# A nanobody against a YokE-like PH domain

## The starting interface

The starting design is a nanobody that lies with CDR2 and CDR3 against a YokE-like PH domain-containing protein from an unclassified Butyrivibrio.

Target sequence: MAKVGPELMNEMLNPLLQNGETYEAAAYAELTPKFPIMMYFGALGALLGGAPRPCFIGLTQSKINYVIFGGLKNDKIMGTGSINLNEITKVKISDKLFVKRAAIKVEKKKTVFSIRKKLKNIPDQERSLQIIIDRLSALSESLKKTA

Starting nanobody: EVQLQASGGGLVQAGGSLRLSCAASGRTDSIAAMAWFRQAPGKEREFVTAILLRLGETSYTDSVKGRFTISRDNAKNTVYLEMNSLKPEDTAVYYCATSRGVIFFLGEGPGVYDYWGQGTQVTVSS

The predicted pose of the binder on its target:
Amino acid sequence: MAKVGPELMNEMLNPLLQNGETYEAAAYAELTPKFPIMMYFGALGALLGGAPRPCFIGLTQSKINYVIFGGLKNDKIMGTGSINLNEITKVKISDKLFVKRAAIKVEKKKTVFSIRKKLKNIPDQERSLQIIIDRLSALSESLKKTA
Amino acid sequence: EVQLQASGGGLVQAGGSLRLSCAASGRTDSIAAMAWFRQAPGKEREFVTAILLRLGETSYTDSVKGRFTISRDNAKNTVYLEMNSLKPEDTAVYYCATSRGVIFFLGEGPGVYDYWGQGTQVTVSS
């Protein structure tokens, strides 16, 4: 399998930076597909099922960028996305045994990350998780007050 | 709030070449990928190719590999599809598509894409 670590994470996330942005935190996570994989992937989706997808997420001053990777050896880029923090309409954070789950809604679309609490090959994983969750929790409280 | 304009189609003899363009305008700051789909008469719209705009990674359906090349000009918010060694079975209306959300681009069906161009006709005669 491809080595999941800080070098790969930086290689995948850094090209997504824009306009003098820097990453305040970056972490390994798994993206939970919201819709059936077959609807998005056609025949290929039947082969992949609904399994969570490994990804790297990065928090900038204004965005969450992410790169989904996979393939047989987890060495291929499978997709990417970017969520503007100012466009988020709802955030729900759940604490699980080995991950924190963040469900993020923009308009009608929902993106769900399960962010590992610890990962041996990424020493900063726990600190990065805390930074990301603190930012999303603050946003979630702010959204509740304006709702 | 993203508008896509596809152009460059036409009539060409088998073995010939065409170059399609798709220009994006509007709220383009969050689009992560652009894709080409095609629809032949009486058939479902099918995936042809896609490119991740910031990462440059590409994907192609098997029937066009080695013949079609997708490329990008991020400064113009435009992608191109260079089609070579065209065959009559490539005849279709070609649509470009994008989304401001997450894009899984490997073999993706059309339901992922929120924004569509009006299409450009490609006709390959034998």

Numbering is sequential along each chain, with no antibody scheme, and target residues are always marked as such. In CDR3, I103 and F105 form backbone hydrogen bonds with target strand residues T80 and M78, while the loop's later residues reach Y40 and F41 on a target helix. CDR2 covers target P15, L16 and I77, and salt bridges run to target E87 and K109.

Every structure here, and every gain, loss or neutral effect, is a computational estimate rather than a measurement. Each step edits the running best and is compared with it.

## CDR3 and its neighbour CDR1

I'd call the first step, E108A in CDR3, a predicted winner for binding the target. The glutamate rests against target F41, whereas alanine only grazes target L44. The loop resettles: I103 gains target L31 and Y66, and F104 gains a backbone bond to target T80, though A32, F104 and F105 each give up some packing. Removing a charge from beside an aromatic ring may explain the benefit. E108A is carried forward.

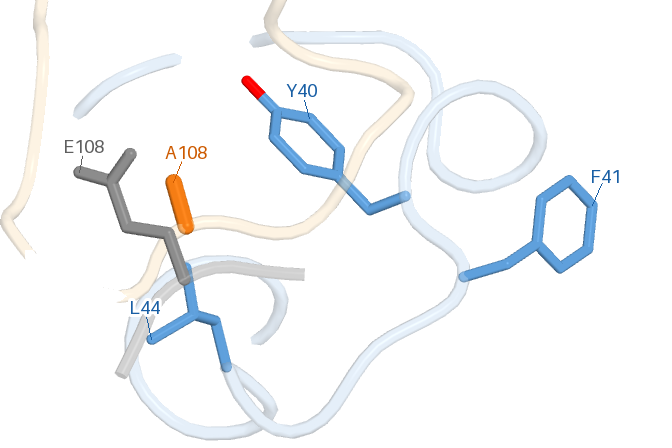
E108A beside target Y40, F41 and L44, with the old side chain gray, the new one orange and target residues blue. Only one of the repeated predictions is pictured each time, with dashes for its possible hydrogen bonds; the discussion ignores those that don't recur across predictions.

The predicted binding outcome for G107Y+D114G, both in CDR3, is a large loss. G107 sits lightly against target L44 and D114 forms a salt bridge with target K109, but the variant cannot be placed reliably. Tyrosine may crowd a turn that suits glycine, although neither edit is isolated. The pair is dropped.

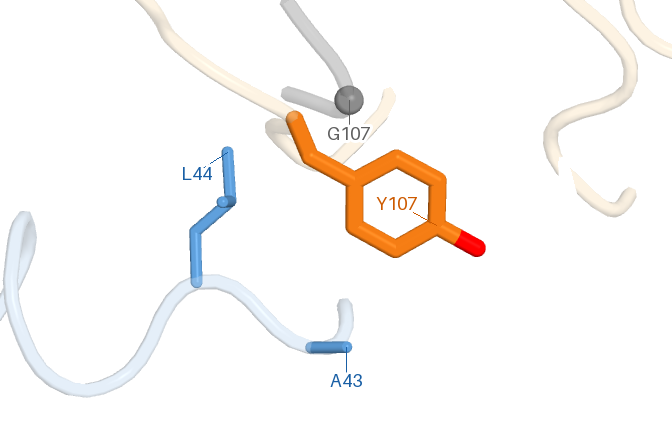
G107Y near target A43 and L44, laid onto the earlier design's pose.

V112Y+D114Q makes predicted binding much weaker and is also discarded. These CDR3 edits enlarge the valine lying on target Y40 and neutralize the partner of target K109. Again no trustworthy pose emerges, so crowding and lost charge cannot be told apart.

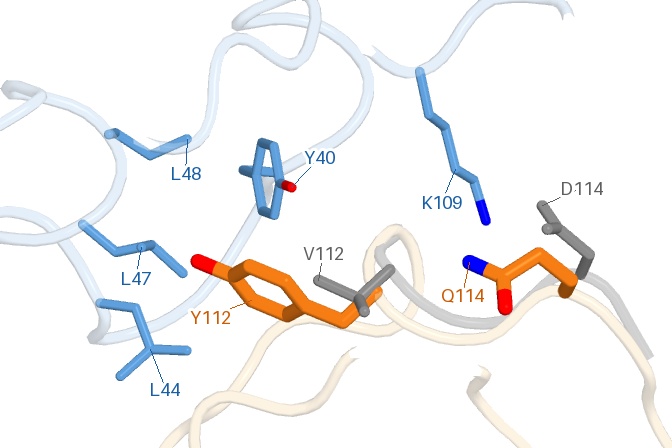
V112Y+D114Q near target Y40, L44 and K109, laid onto the earlier design's pose.

The A32L+F105I variant shows better predicted binding and becomes the running best. In CDR1, leucine extends a faint contact with target T80 to target G81 and S82. In CDR3, isoleucine meets target F41 and L48 where phenylalanine lay on target I68, perhaps a better fit for a branched hydrophobe, though the edits share the credit. R54 gains a hydrogen bond to the backbone of target L17. The salt bridges from R27 and R100 to target E87 disappear, as does that from D114 to target K109, so these appear dispensable.

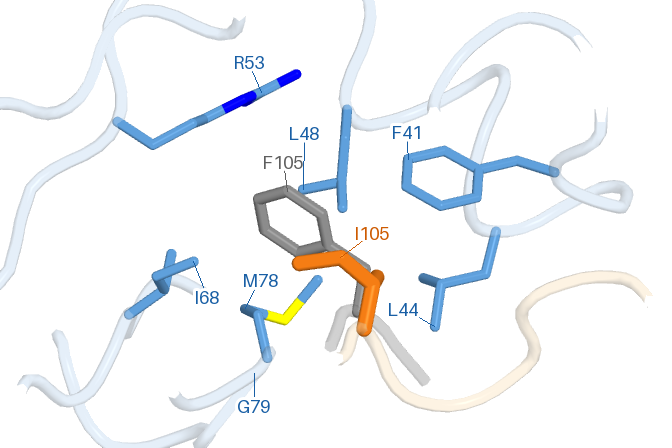
F105I among target F41, L48, I68 and M78.

The short version for L32F+G107Y: likely worse binding, so it is not kept. F32 settles on target S82, which leucine only brushed, but Y107 loses glycine's light contact with target G42 and L44. New salt bridges and a backbone bond from G101 appear, while V102 leaves target I83 and I103 leaves target F35. The polar gains may not repay the lost hydrophobic contact. Tyrosine at 107 is again suspect, though never tested alone.

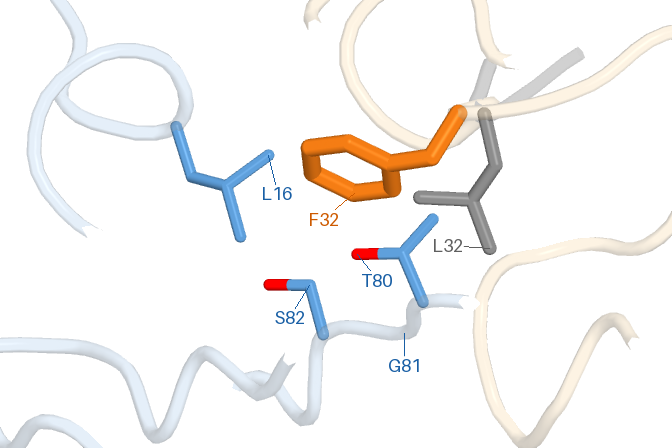
L32F beside target T80, G81 and S82.

## Contacts along the target's helices and strands

I'd call E57Y+G109L a heavy loser for predicted binding, and it is set aside. E57 in CDR2 lies on target I77, and G109 in CDR3 makes a backbone hydrogen bond with target Y40. The variant has no dependable pose. Leucine may disrupt a close approach that glycine allows, but the tyrosine could equally be responsible.

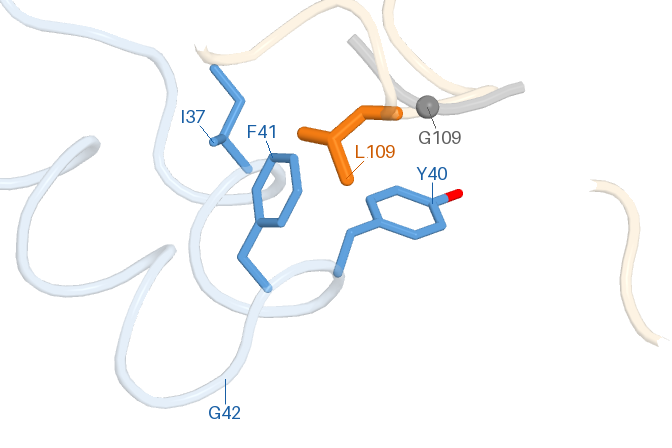
G109L near target I37, Y40, F41 and G42.

For V112A, the predicted binding outcome against the running best is a wash, and valine stays. Alanine still touches target Y40, and A108 joins it there, while R54 loses its bond to target L17. A small nonpolar group seems sufficient at this CDR3 position.

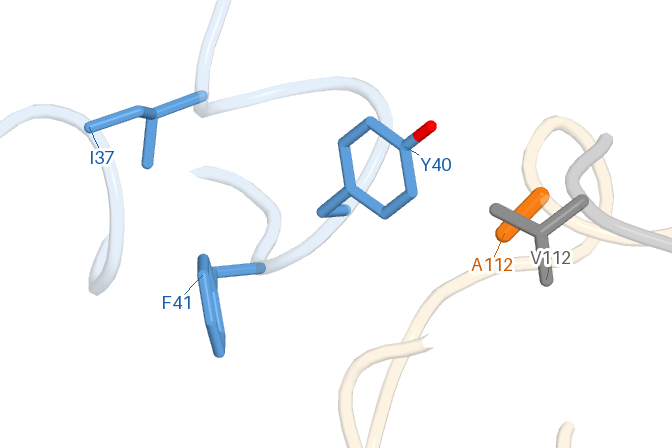
V112A beside target I37, Y40 and F41.

L55V makes predicted binding weaker, so leucine is retained. In CDR2, L55 reaches target P15, L16 and V67, whereas valine contacts target I77 and T80. L52 also loses target T80, and R54 loses target L16 and L17. The shorter side chain probably cannot span the gap between the target's helix and strands.

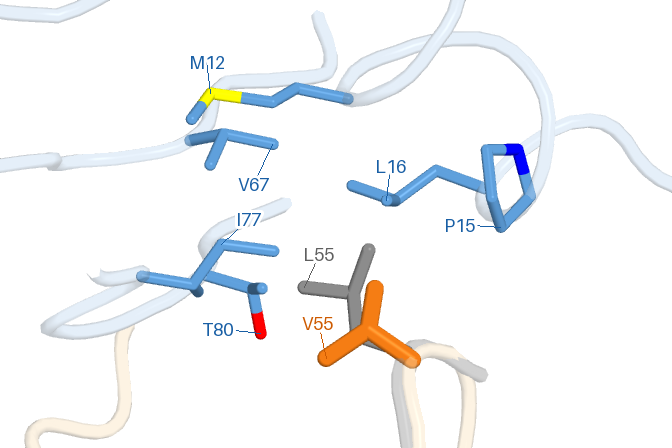
L55V among target P15, L16, V67, I77 and T80.

The A33G+V102Q variant shows much better predicted binding and is carried forward. Position 33 in CDR1 makes no lasting target contact with either residue. In CDR3, glutamine keeps valine's backbone hydrogen bonds to target Y66 and S82 and its packing against target I83 and V106. I103 and A108 gain target Y40, while contacts with target T80, L17 and F35 are lost from L52, R54 and I103, respectively. These shifts do not readily explain so large a gain, and neither edit can claim it alone.

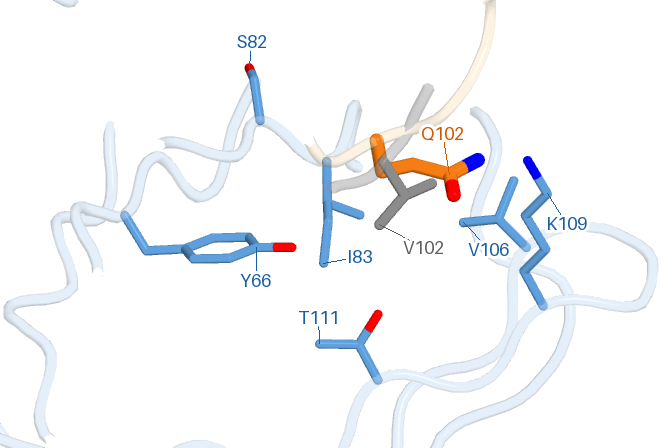
V102Q among target Y66, S82, I83 and V106.

## CDR2 and the surrounding loops

In short, L32G+E57R likely binds far worse, and it is rejected. Glycine gives up leucine's contact with target G81 and only skims target T80, while arginine meets target I77 as glutamate did. Lost bulk, a looser CDR1 or the reversed charge could each contribute.

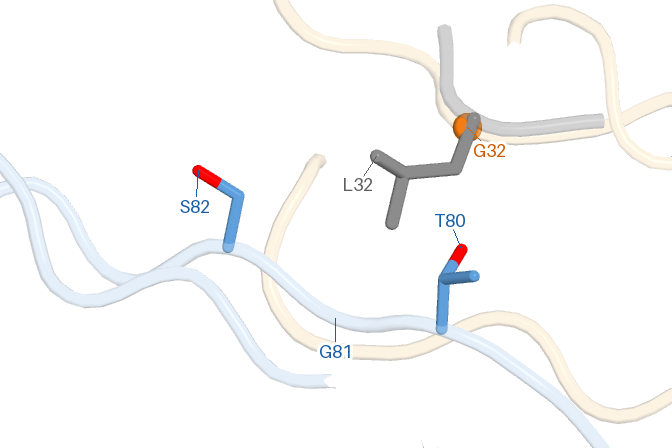
L32G beside target T80, G81 and S82.

I'd call E57V neutral for predicted binding, and the running best stands. Valine lies against target I77 just as glutamate does, suggesting that this contact needs some aliphatic surface but no negative charge.

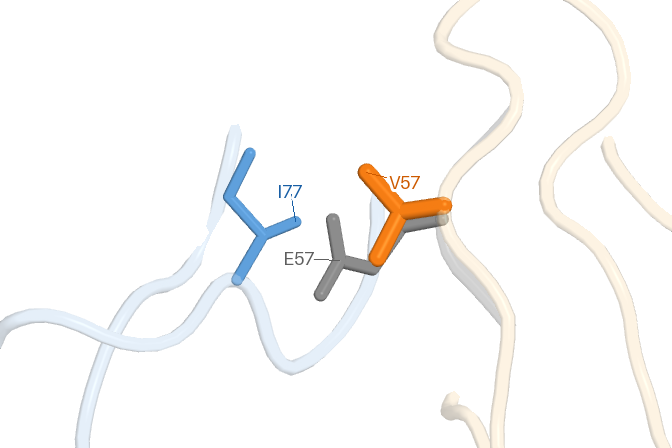
E57V next to target I77.

The predicted outcome for R54M is also a wash, and arginine remains. Methionine keeps this CDR2 position's contact with target L16 but loses target Q18. Its long nonpolar chain plausibly substitutes for arginine's stem, with the positive charge contributing little.

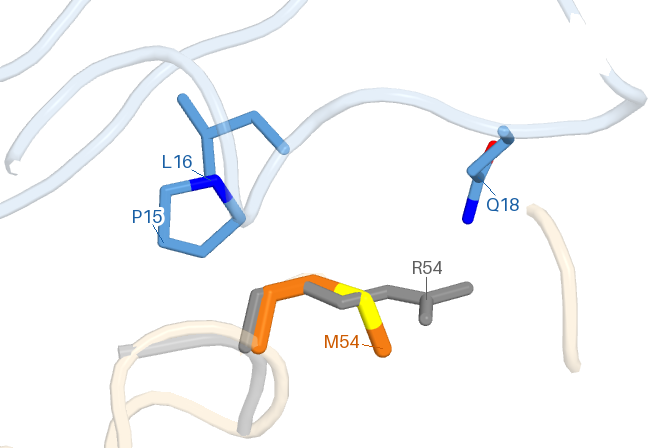
R54M near target P15, L16 and Q18.

R54D+L106F is expected to make binding weaker and is not adopted. Aspartate likewise keeps target L16 and loses target Q18. In CDR3, phenylalanine preserves leucine's backbone bond and packing with target M78 and adds target I77. Since methionine lost the same contact harmlessly, the cost more likely lies in a short acid beside a hydrophobic residue, or in the bulkier ring at 106.

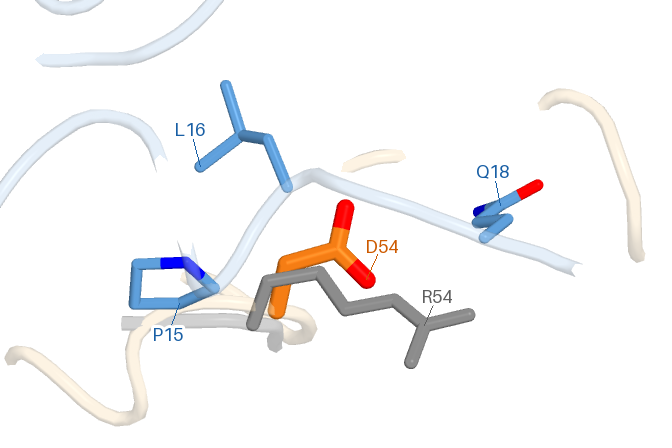
R54D near target P15, L16 and Q18.

The L52P variant shows far poorer predicted binding, so leucine stays. L52 in CDR2 covers target G79, whereas proline makes no sustained contact. E57 loses target I77, Q102 loses target I83 and I103 loses target I68, despite the return of the salt bridge from D114 to target K109. Proline probably distorts CDR2 and unsettles the wider interface.

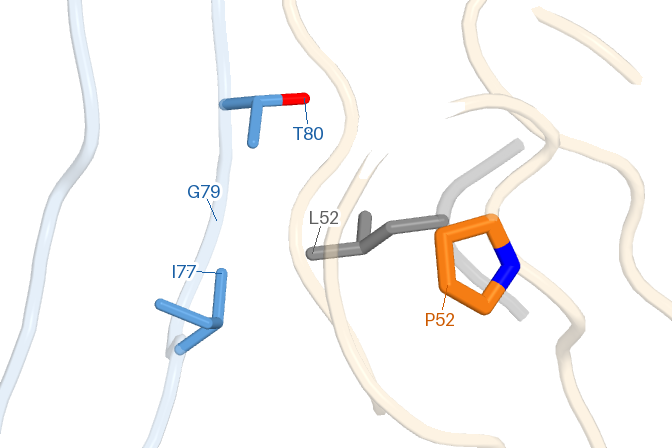
L52P beside target I77, G79 and T80.

The short version for R100Y+Q102F, both in CDR3: likely no change in binding, and the pair is not taken up. Tyrosine trades a salt bridge with target E107 for a glancing contact with target K109. Phenylalanine keeps glutamine's contacts and adds target I37, K109 and T111, while I103 loses target Y66. Gains and losses may cancel, or neither may matter much.

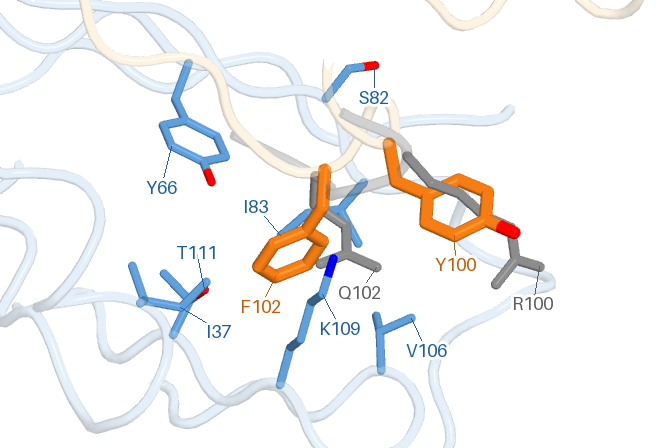
R100Y+Q102F near target I37, Y66, I83, V106 and K109.

I'd call L55F+E57Y a heavy loser for predicted binding, and it is dropped. F55 adds target M12 and L16 but loses target V67, while Y57 stays on target I77. In CDR3, Q102 loses target I83 and I103 loses target I68. The larger rings in CDR2 may push the nanobody out of register, though either could be the cause.

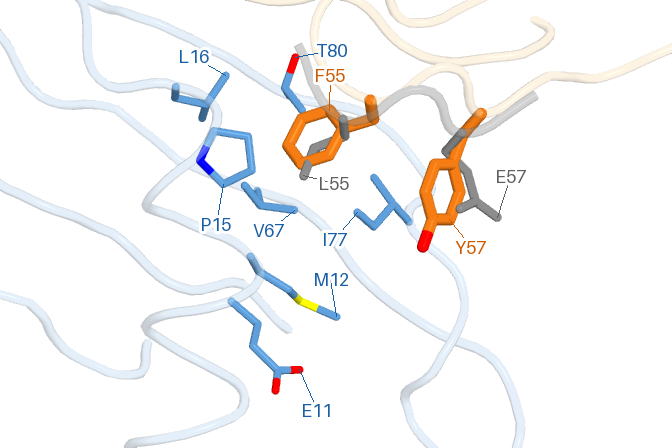
L55F+E57Y among target M12, P15, L16, V67 and I77.

## What the target wants from a binder

The best design overall carries A32L+A33G+V102Q+F105I+E108A. Its modelled interface is confident, and its predicted binding is far better than that of the start.

Final nanobody: EVQLQASGGGLVQAGGSLRLSCAASGRTDSILGMAWFRQAPGKEREFVTAILLRLGETSYTDSVKGRFTISRDNAKNTVYLEMNSLKPEDTAVYYCATSRGQIFILGAGPGVYDYWGQGTQVTVSS

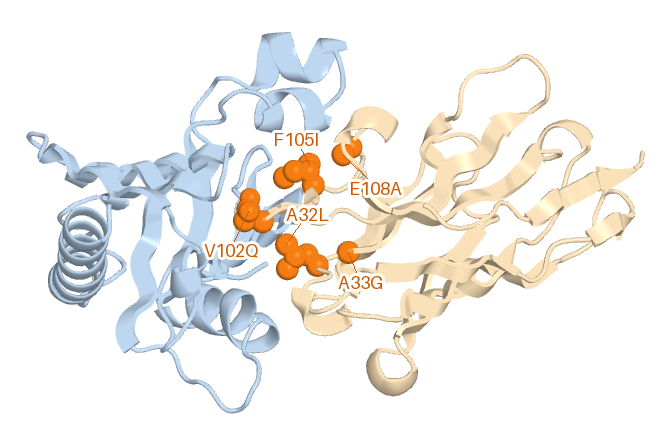
The final complex, with the target pale blue, the binder pale orange and side chains that differ from the start as orange spheres.

The predictions favor a CDR3 whose backbone pairs with the target's strand, with Q102, F104 and L106 bonding to target S82, T80 and M78. Position 102 keeps its backbone bonds as valine, glutamine or phenylalanine. Aliphatic side chains at 103, 105, 108 and 112 cover the patch around target Y40 and F41, with alanine preferred over glutamate at 108 and sufficient at 112.

In CDR2, the predictions favor leucine at 52 over target G79 and at 55 between target P15, V67 and I77. Position 54 accepts a long side chain, arginine or methionine, against target L16, and 57 accepts glutamate or valine against target I77. In CDR1, L32 and G33 each arrive in a successful pair, so their separate value is unknown.

The clearest edits to avoid are proline at 52 and valine at 55. Tyrosine at 57, 107 or 112 and leucine at 109 also warrant caution, although they appear only in paired edits. Salt bridges come and go without tracking the outcome, so the predictions favor preserving backbone pairing and close hydrophobic fit over adding charge.